The target is a DUF3253 domain-containing protein from Alphaproteobacteria, and the sequence shown may be only one of its domains: MQKQSDNAVIDRTIMALLATLESGKSLDPTLVARQIAGPDEQKWRLVMKPIRARAIALAHDESLVILRKGKPADPDNFKGLYRLGPVE
The binder is a nanobody, numbered like the target by simple count along the chain, and it starts as: DVQLQESGGGLVQAGGSLRLSCAASGSVSSLIDMGWWRQAPGKEREFVARIDRFGIIFLADSVKGRFTISIDSAENTLALQMNRLKPEDTAVYYCFARDSGRYWGQGTQVTVSS

Modelled complex:
Amino acid sequence: MQKQSDNAVIDRTIMALLATLESGKSLDPTLVARQIAGPDEQKWRLVMKPIRARAIALAHDESLVILRKGKPADPDNFKGLYRLGPVE
Amino acid sequence: DVQLQESGGGLVQAGGSLRLSCAASGSVSSLIDMGWWRQAPGKEREFVARIDRFGIIFLADSVKGRFTISIDSAENTLALQMNRLKPEDTAVYYCFARDSGRYWGQGTQVTVSS
């Protein structure tokens, strides 16, 4: 229940938030975390690692782009702050 | 492989509506998303709408509020309802689908006259 259902929830949340973006904008992964776990940082910070893992999987499916400093990053080799962008 | 067949194009006056359909057949169970692109004369093909495997809909800004995309999962049929059509919507509309490959229909002409 937890493993597979959690992935589907995360994936759907990422893609739904990407679909709300204005053209040319990107999505902060902490917004995904707050959407899933609420505004309490002690709670939402715990879903950041699972979110990163799903973002990588979705990037490999070409369902989104991982962005660092406004440029596409290698999903298998990036560190630090990142944002998520829709594919076009 | 996936095969796509569009229908529903035609001539319509500005302000009118059209509904495009796209029937998908073949290996459809593993598709990541389906959608519509269009190409006006002398322009590059541009994104219109897509729906992904999670049911999440993406729309181009130029069609938001006017176009609706939906899928009939029982028939594997993608629909694009186009309302309040403008002359600038005139284009060949292509059904699109993907998995690890990319699949295009033959296109259907939509012409919006003033």
């Amino acid at each position: 229940m937890q493993k597979q259902s959690d992935n589907a929830v995360i994936d759907r949340t990422i893609m739904a938030l990407l679909a709300t973006l204005e053209s040319g904008k990107s999505l902060d992964p902490t917004l995904v975390a707050r959407q899933i776990a609420g505004p309490d940082e002690q709670k939402w910070r715990l879903v950041m690692k699972p979110i990163r893992a799903r973002a990588i999987a979705l990037a490999h499916d070409e369902s989104l782009v991982i962005l660092r400093k406004g440029k596409p990053a290698d999903p298998d080799n990036f560190k630090g702050l990142y944002r998520l962008g829709p594919v076009e | 492989d996936v095969q796509l067949q569009e229908s529903g194009g035609g001539l319509v006056q500005a302000g009118g509506s059209l509904r495009l359909s796209c029937a998908a057949s073949g290996s459809v169970s593993s598709l990541i998303d389906m959608g519509w692109w269009r190409q006006a004369p002398g322009k590059e093909r541009e994104f219109v709408a897509r729906i992904d495997r999670f049911g999440i809909i993406f729309l181009a800004d130029s069609v938001k509020g006017r176009f609706t995309i939906s899928i009939d999962s029982a028939e594997n049929t993608l629909a694009l309802q186009m309302n309040r059509l403008k002359p600038e919507d005139t284009a060949v509309y292509y059904c699109f689908a993907r998995d690890s490959g990319r699949y295009w229909g033959q296109g259907t002409q939509v012409t919006v006259s003033s």
Every gain, loss or tie described here, like every structure, is a computer's estimate and not a laboratory measurement.

What does the first step, Ile32Val in the binder's CDR1, do to the starting design?

Prediction: the mutation comes out behind, and the starting design remains the running best. Ile32 makes only slight contact with the target's Asp61 and Ser63. Val32 sits more firmly against Asp61 but loses touch with Ser63. One contact tightens while another goes, so the contacts don't clearly explain the loss.

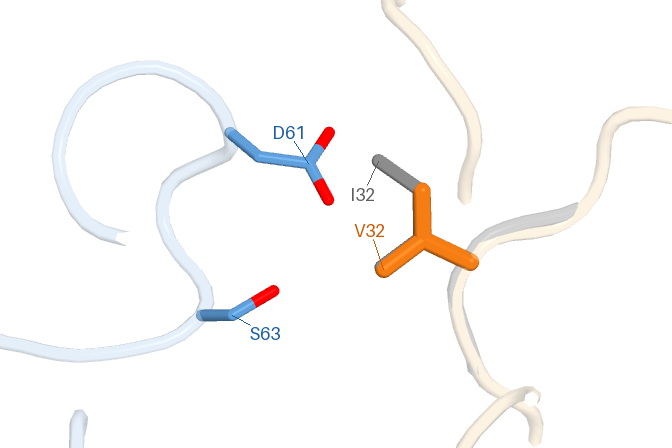
Close-up of Ile32Val, with the old side chain in gray, the new one in orange, and the target's Asp61 and Ser63 in blue. Throughout, dashed lines are the polar contacts of just the one model drawn; the text follows the consensus of the predictions, so the two can differ.

Now consider CDR3. If Arg102Lys swaps one positively charged side chain for another, does the design notice?

Prediction: it does, and Lys102 comes out ahead, so it joins the running best. Arg102 forms a salt bridge with the target's Glu62, whereas Lys102 is modelled with only light contact there. The contacts alone would not foretell a gain. What can be said is that the positive charge, which suits an acidic neighbor, is kept.

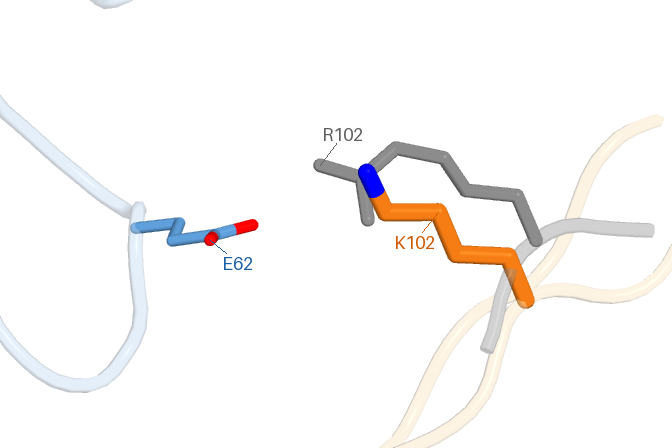
Close-up of Arg102Lys beside the target's Glu62.

Next, two mutations arrive together in CDR2: Arg50Lys and Asp52Ser. How does the pair compare with the running best?

Prediction: the pair comes out far behind and is not kept. Before the change, Arg50 lies against the target's Glu88 and forms a salt bridge with it, while Asp52 has slight contact with the target's Met15. Afterwards the model cannot place the binder reliably, so there are no new contacts to read. Lys50 keeps its positive charge and Ser52 gives up a negative one, but the pair cannot show which mutation does the harm.

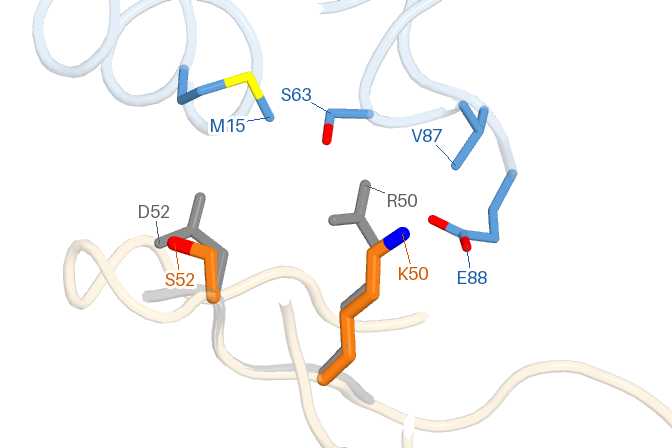
Arg50Lys and Asp52Ser laid onto the earlier design's pose, with the target's Met15, Ser63, Val87 and Glu88.

Can position 52 be examined alone? This step makes Asp52Arg, turning a negative side chain into a positive one.

Prediction: the mutation comes out far behind, and Asp52 stays. Its only recorded contact is a slight one with the target's Met15, and the variant has no dependable placement on the target. So small a contact does not account for so large a loss. A cautious inference is that the negative charge itself matters here, perhaps within the binder.

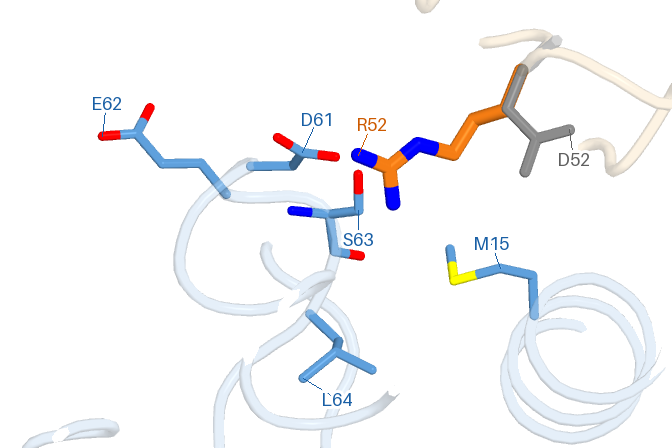
Asp52Arg laid onto the earlier design's pose, with the target's Met15, Asp61, Glu62, Ser63 and Leu64.

What if two acidic residues leave at once, through Asp33Phe in CDR1 and Asp99Thr in CDR3?

Prediction: the double mutant comes out ahead, and both mutations enter the running best. Neither aspartate has a steady contact with the target. Phe33 now brushes the target's Asp61, Glu62 and Ser63, while Thr99 still meets nothing.

The rest of the interface shifts too. The side chain of Arg50 hydrogen-bonds to the backbone of the target's Ser63, and Arg53 moves its salt bridge from the target's Asp61 to its Asp11, though it also comes near the like-charged Arg54 of the target. Phe54 loses its contact with Met15, and Arg98 loses its bond to the backbone of Glu62. One inference is that less negative charge on the binder suits an acidic stretch of target, but the credit cannot be divided between the two mutations.

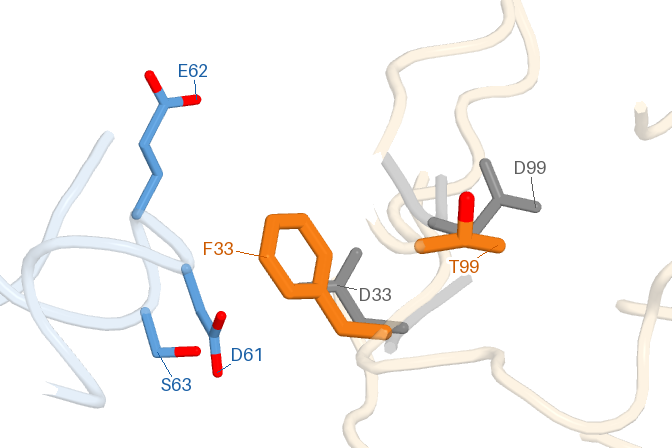
Close-up of Asp33Phe and Asp99Thr, with the target's Asp61, Glu62 and Ser63.

Back in CDR2, how does Ile56Met fare, trading a branched nonpolar side chain for a longer, more flexible one?

Prediction: Met56 comes out ahead and is carried forward. Both side chains rest against the target's Met15 and Ala16, so the direct contacts are alike. Nearby, the binder's Phe54 regains contact with Met15, although its backbone gives up a hydrogen bond to the target's Arg12. The likely reason is that a flexible, nonpolar side chain suits this nonpolar patch.

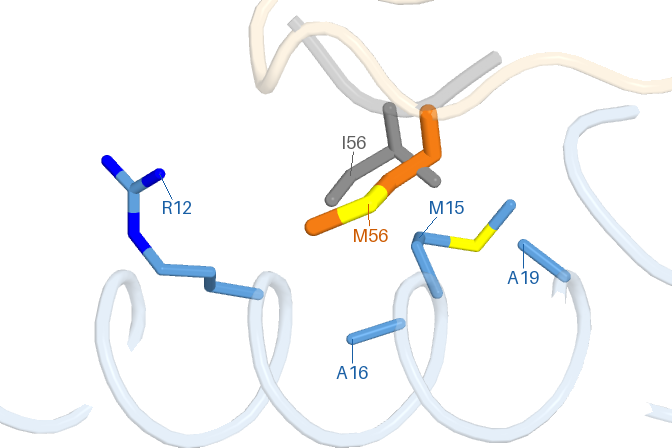
Close-up of Ile56Met, with the target's Arg12, Met15, Ala16 and Ala19.

Attention turns to CDR3 again. Can an aromatic ring stand in for a charged side chain, as Arg98Phe proposes?

Prediction: Phe98 comes out far behind, and Arg98 stays. In the running best, the Arg98 side chain hydrogen-bonds to the backbone of the target's His60 and Asp61, lies along Asp61, and forms a salt bridge with Glu62. With Phe98 the model finds no reliable placement. Phenylalanine has neither the charge nor the hydrogen-bonding groups for those contacts, which plausibly explains the loss.

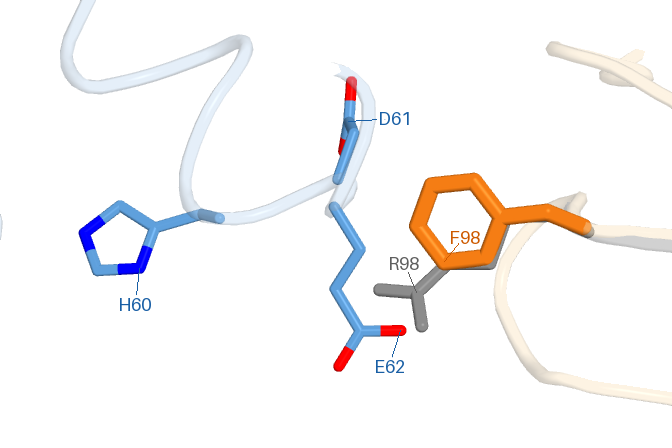
Arg98Phe laid onto the earlier design's pose, with the target's His60, Asp61 and Glu62.

Suppose the ring carries a hydroxyl group. Does Arg98Tyr change the answer?

Prediction: Tyr98 also comes out far behind the running best, which keeps Arg98. The same three target residues, His60, Asp61 and Glu62, lose their arginine partner, and again the modelled complex is too uncertain to read. Tyrosine can hydrogen-bond, but it carries no positive charge to pair with Glu62. The inference is that polarity alone does not replace arginine here.

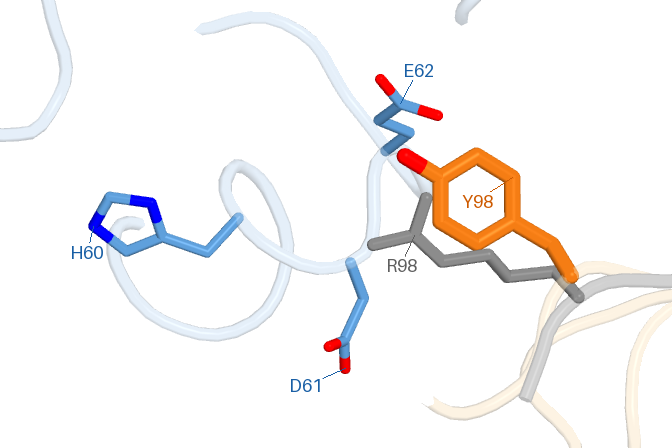
Arg98Tyr laid onto the earlier design's pose, with the target's His60, Asp61 and Glu62.

The next step pairs Asp52Asn with Phe58Tyr, both in CDR2. What becomes of the design when one residue loses a charge and the other gains a hydroxyl?

Prediction: the pair comes out far behind and is dropped. Asp52 has its slight contact with the target's Met15, while Phe58 is much more engaged, resting against Met15, Leu18, Ala19 and Pro86. The double mutant yields no trustworthy pose. A polar hydroxyl may sit poorly in such nonpolar surroundings, and the lost charge at 52 may also hurt, but this step cannot separate the two.

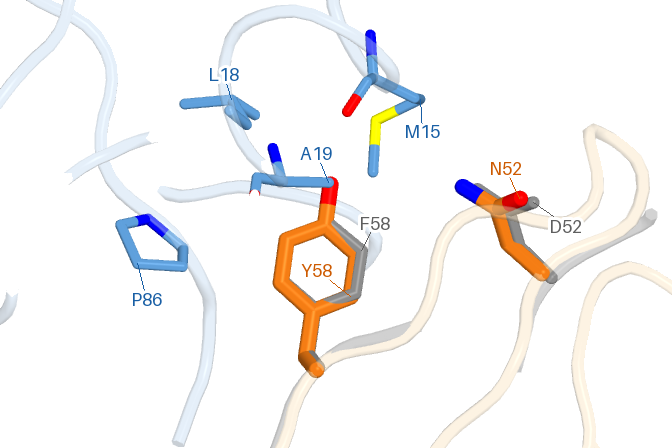
Asp52Asn and Phe58Tyr laid onto the earlier design's pose, with the target's Met15, Leu18, Ala19 and Pro86.

Is the charge at position 50 needed, or will a nonpolar side chain serve? Arg50Leu puts the question without a second mutation.

Prediction: Leu50 comes out far behind, so Arg50 is retained. The arginine side chain hydrogen-bonds to the backbone of the target's Ser63. Leu50 cannot form that bond, and it is modelled with only faint contact with the target's Ala16 and Thr20, in a binding pose that has itself changed. The loss of a polar, charged group is the simplest inference.

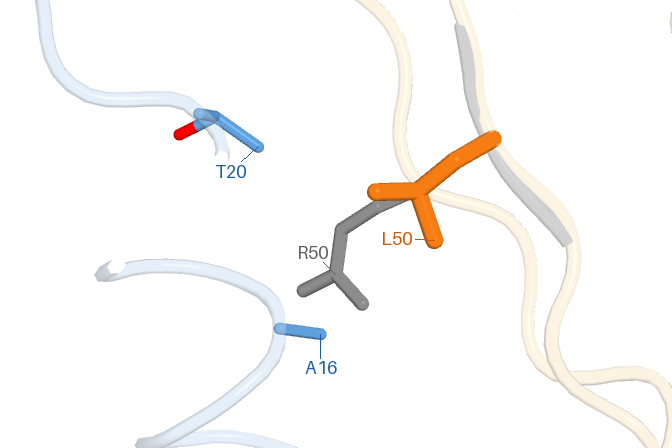
Close-up of Arg50Leu, with the old binder laid onto the new pose and the target's Ala16 and Thr20 shown.

Return to CDR1. What does Ile32Gly do, removing the side chain almost entirely?

Prediction: the mutation comes out behind, though not by a large margin, and Ile32 holds its place. In the running best, Ile32 rests against the target's Asp61, whereas Gly32 has no steady contact with the target at all. Lost side-chain bulk is a reasonable explanation.

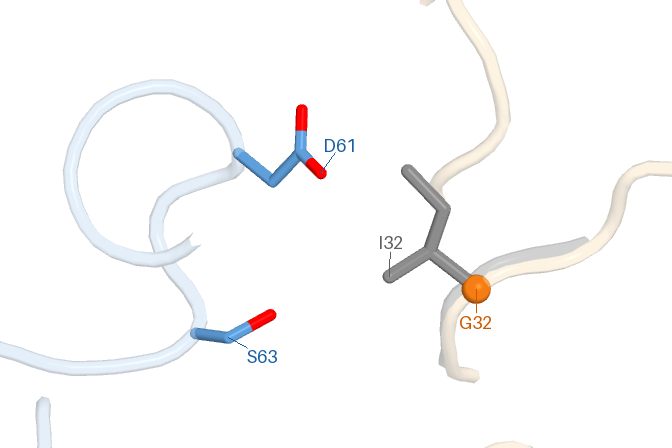
Close-up of Ile32Gly, with the target's Asp61 and Ser63.

Two aromatic positions change together in this step, Phe33Ile in CDR1 and Phe54Tyr in CDR2. Where does the combination land?

Prediction: it comes out far behind the running best, and neither mutation is kept. Phe33 grazes the target's Asp61, Glu62 and Ser63, while Ile33 reaches only Glu62. Tyr54 keeps Phe54's contacts with the target's Asp11, Arg12 and Met15 and even adds a hydrogen bond to Asp11.

Elsewhere, Arg53 swaps its salt bridge with Asp11 for one with Asp61, and Ile32 loses its contact with Asp61. An added hydrogen bond evidently does not guarantee a gain. Weaker contact from CDR1 may contribute, but the two mutations are not separated.

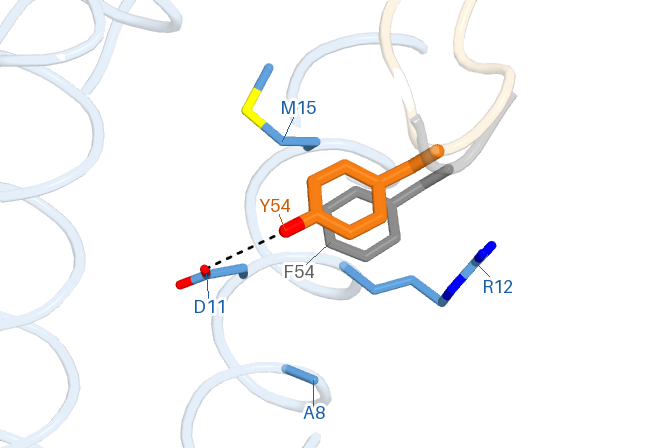
Close-up of Phe54Tyr, with the target's Ala8, Asp11, Arg12 and Met15.

Would a larger aromatic side chain do better in the nonpolar pocket of CDR2 contacts? The mutation is Phe58Trp.

Prediction: Trp58 comes out far behind, and Phe58 stays. Phenylalanine touches four target residues: Met15, Leu18, Ala19 and Pro86. Tryptophan keeps Met15 and Ala19 but loses Leu18 and Pro86. The plausible reading is that the bulkier side chain fits less well.

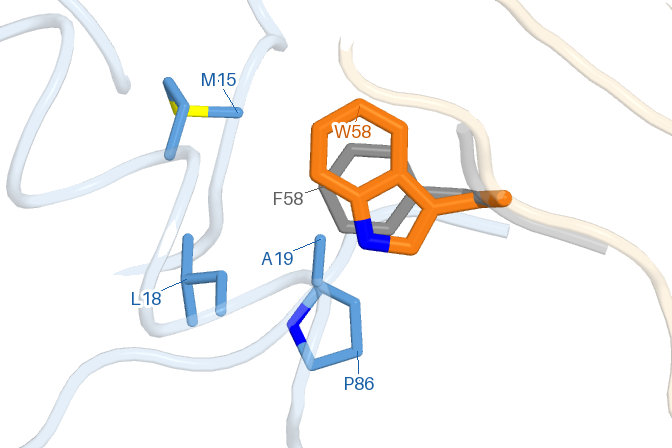
Close-up of Phe58Trp, with the target's Met15, Leu18, Ala19 and Pro86.

Since Asp52 lies near the target's Met15, might a nonpolar side chain suit it? Asp52Leu offers one.

Prediction: Leu52 comes out far behind, leaving Asp52 in the running best. The old contact with Met15 is slight, and the new complex has no pose worth interpreting. Matching a nonpolar neighbor brings no benefit here. The result fits the earlier inference that a negative charge is favored at 52, though the target contacts do not show why.

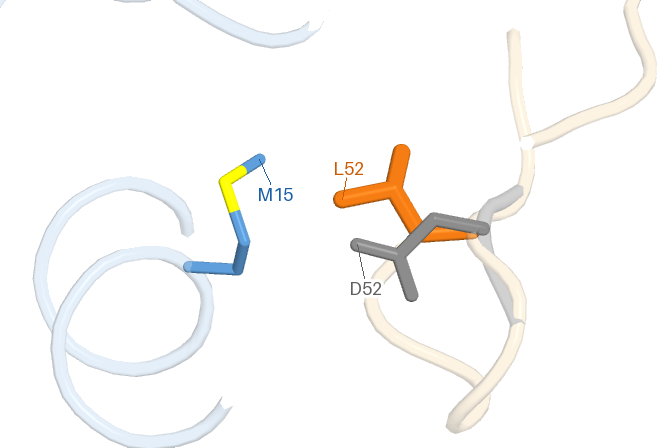
Asp52Leu laid onto the earlier design's pose, with the target's Met15.

What follows when two nonpolar side chains become polar together, through Ile32His and Phe54Gln?

Prediction: the pair comes out far behind and goes no further. Ile32 rests against the target's Asp61, and Phe54 covers Asp11, Arg12 and Met15. Neither replacement has a dependable placement. Glutamine lacks the aromatic ring that Phe54 brings to this surface, which may matter, but the share owed to His32 remains unknown.

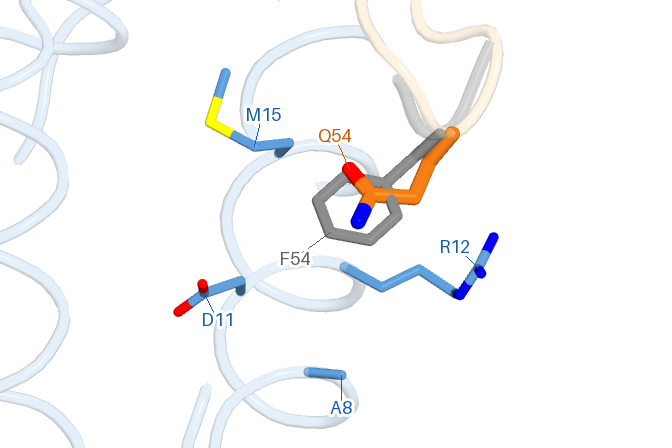
Phe54Gln laid onto the earlier design's pose, with the target's Ala8, Asp11, Arg12 and Met15.

Another pair spans CDR1 and CDR2: Ile32Pro with Met56Tyr. Can the binder accommodate a rigid residue at one site and an aromatic ring at the other?

Prediction: this combination comes out far behind, and the running best is unchanged. It puts at risk Ile32's contact with the target's Asp61 and Met56's contacts with Met15 and Ala16, and the model settles on no clear arrangement in their place. Proline's rigidity and tyrosine's bulk are both possible causes, and nothing here tells them apart.

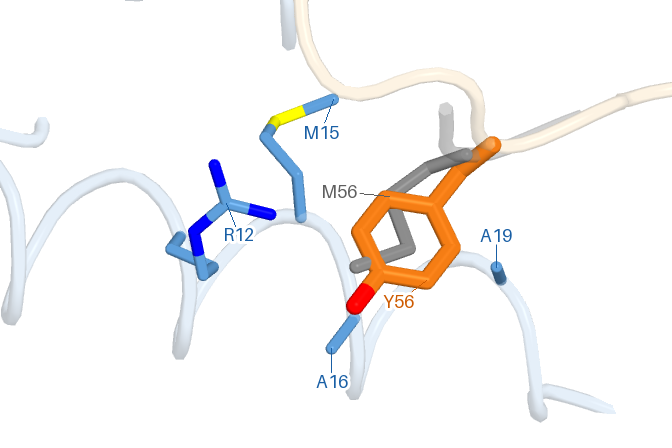
Close-up of Met56Tyr, with the target's Arg12, Met15, Ala16 and Ala19.

How much does a small trim matter at the neighboring position, where Ile57Val removes a single methylene group?

Prediction: Val57 comes out level with the running best, which keeps Ile57. Both side chains make the same faint contact with the target's Ala19. A nonpolar side chain is exchanged for a slightly smaller one at a spot that touches little, so a neutral result is unsurprising.

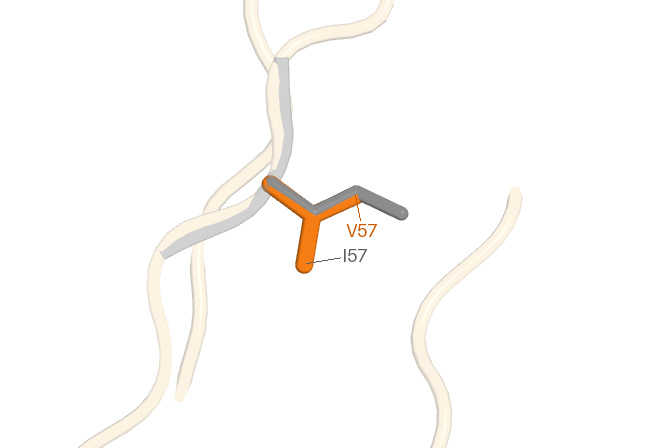
Close-up of Ile57Val, where no target residue is near enough to be drawn.

Position 58 has been tried with larger side chains. What of a smaller one without a ring, Phe58Val?

Prediction: Val58 comes out far behind, and Phe58 remains. The phenylalanine's contacts with the target's Met15, Leu18, Ala19 and Pro86 have no readable replacement, because the variant's pose is unreliable. Valine is nonpolar too, so the likely shortfall is in size and aromatic surface.

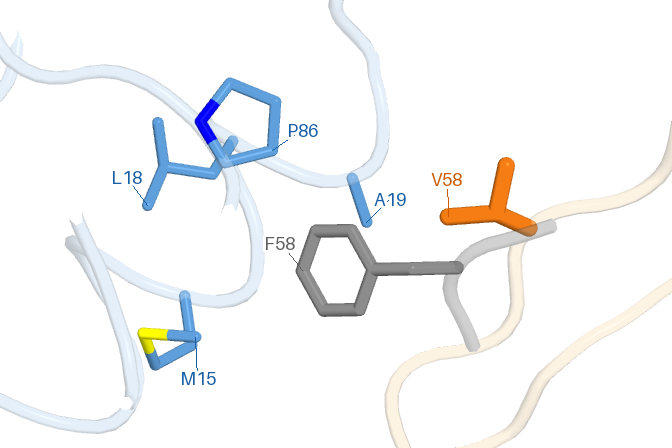
Phe58Val laid onto the earlier design's pose, with the target's Met15, Leu18, Ala19 and Pro86.

The best design overall is therefore the one that carries Arg102Lys, Asp33Phe, Asp99Thr and Ile56Met, and it comes out far ahead of the starting design in the prediction. Its sequence is: DVQLQESGGGLVQAGGSLRLSCAASGSVSSLIFMGWWRQAPGKEREFVARIDRFGMIFLADSVKGRFTISIDSAENTLALQMNRLKPEDTAVYYCFARTSGKYWGQGTQVTVSS

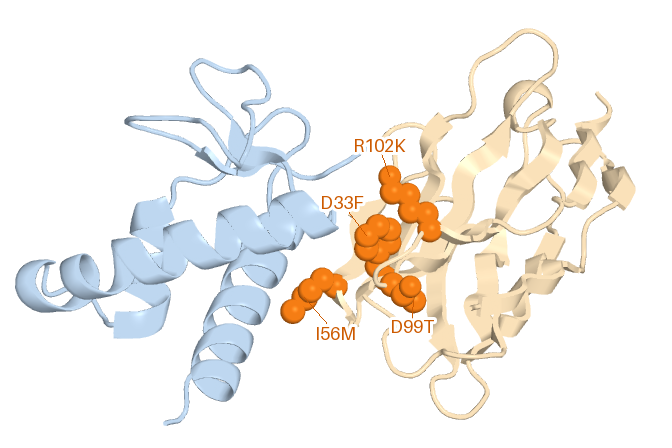
The whole final complex, with the target in pale blue, the binder in pale orange, and the side chains that differ from the start as orange spheres.

What, then, does this target want from a binder? The predictions favor a nonpolar center flanked by positive charge. Phe58 is the clearest nonpolar anchor, set against the target's Met15, Leu18, Ala19 and Pro86. Tryptophan and valine each come out far behind there, as does tyrosine in a pair, so the advice is to keep phenylalanine. Beside it, position 56 favors flexible methionine over isoleucine against Met15 and Ala16, while the doubt about tyrosine remains because it was tried only alongside Ile32Pro. Phe54 also looks worth keeping, although both of its replacements came with a second mutation.

Around that center, arginine is favored at 98, where it meets His60, Asp61 and Glu62 of the target, and neither aromatic substitute holds up. Arginine is likewise favored at 50. Leucine alone comes out far behind, while the case against lysine is blurred by the accompanying Asp52Ser. At 102, lysine is preferred to arginine, and in the final model it does form a salt bridge with Glu62.

Asp52 calls for caution. Every replacement comes out far behind, two of them in pairs, even though its contact with the target is slight. It is best left alone, on the inference that its negative charge matters. At 32, isoleucine is favored over valine and glycine. Phe33 arrives in a favorable pair, so its own share is uncertain, and position 57 tolerates valine. Above all, the predictions advise against giving up the arginines at 50 and 98, or altering the size or polarity of the side chain at 58.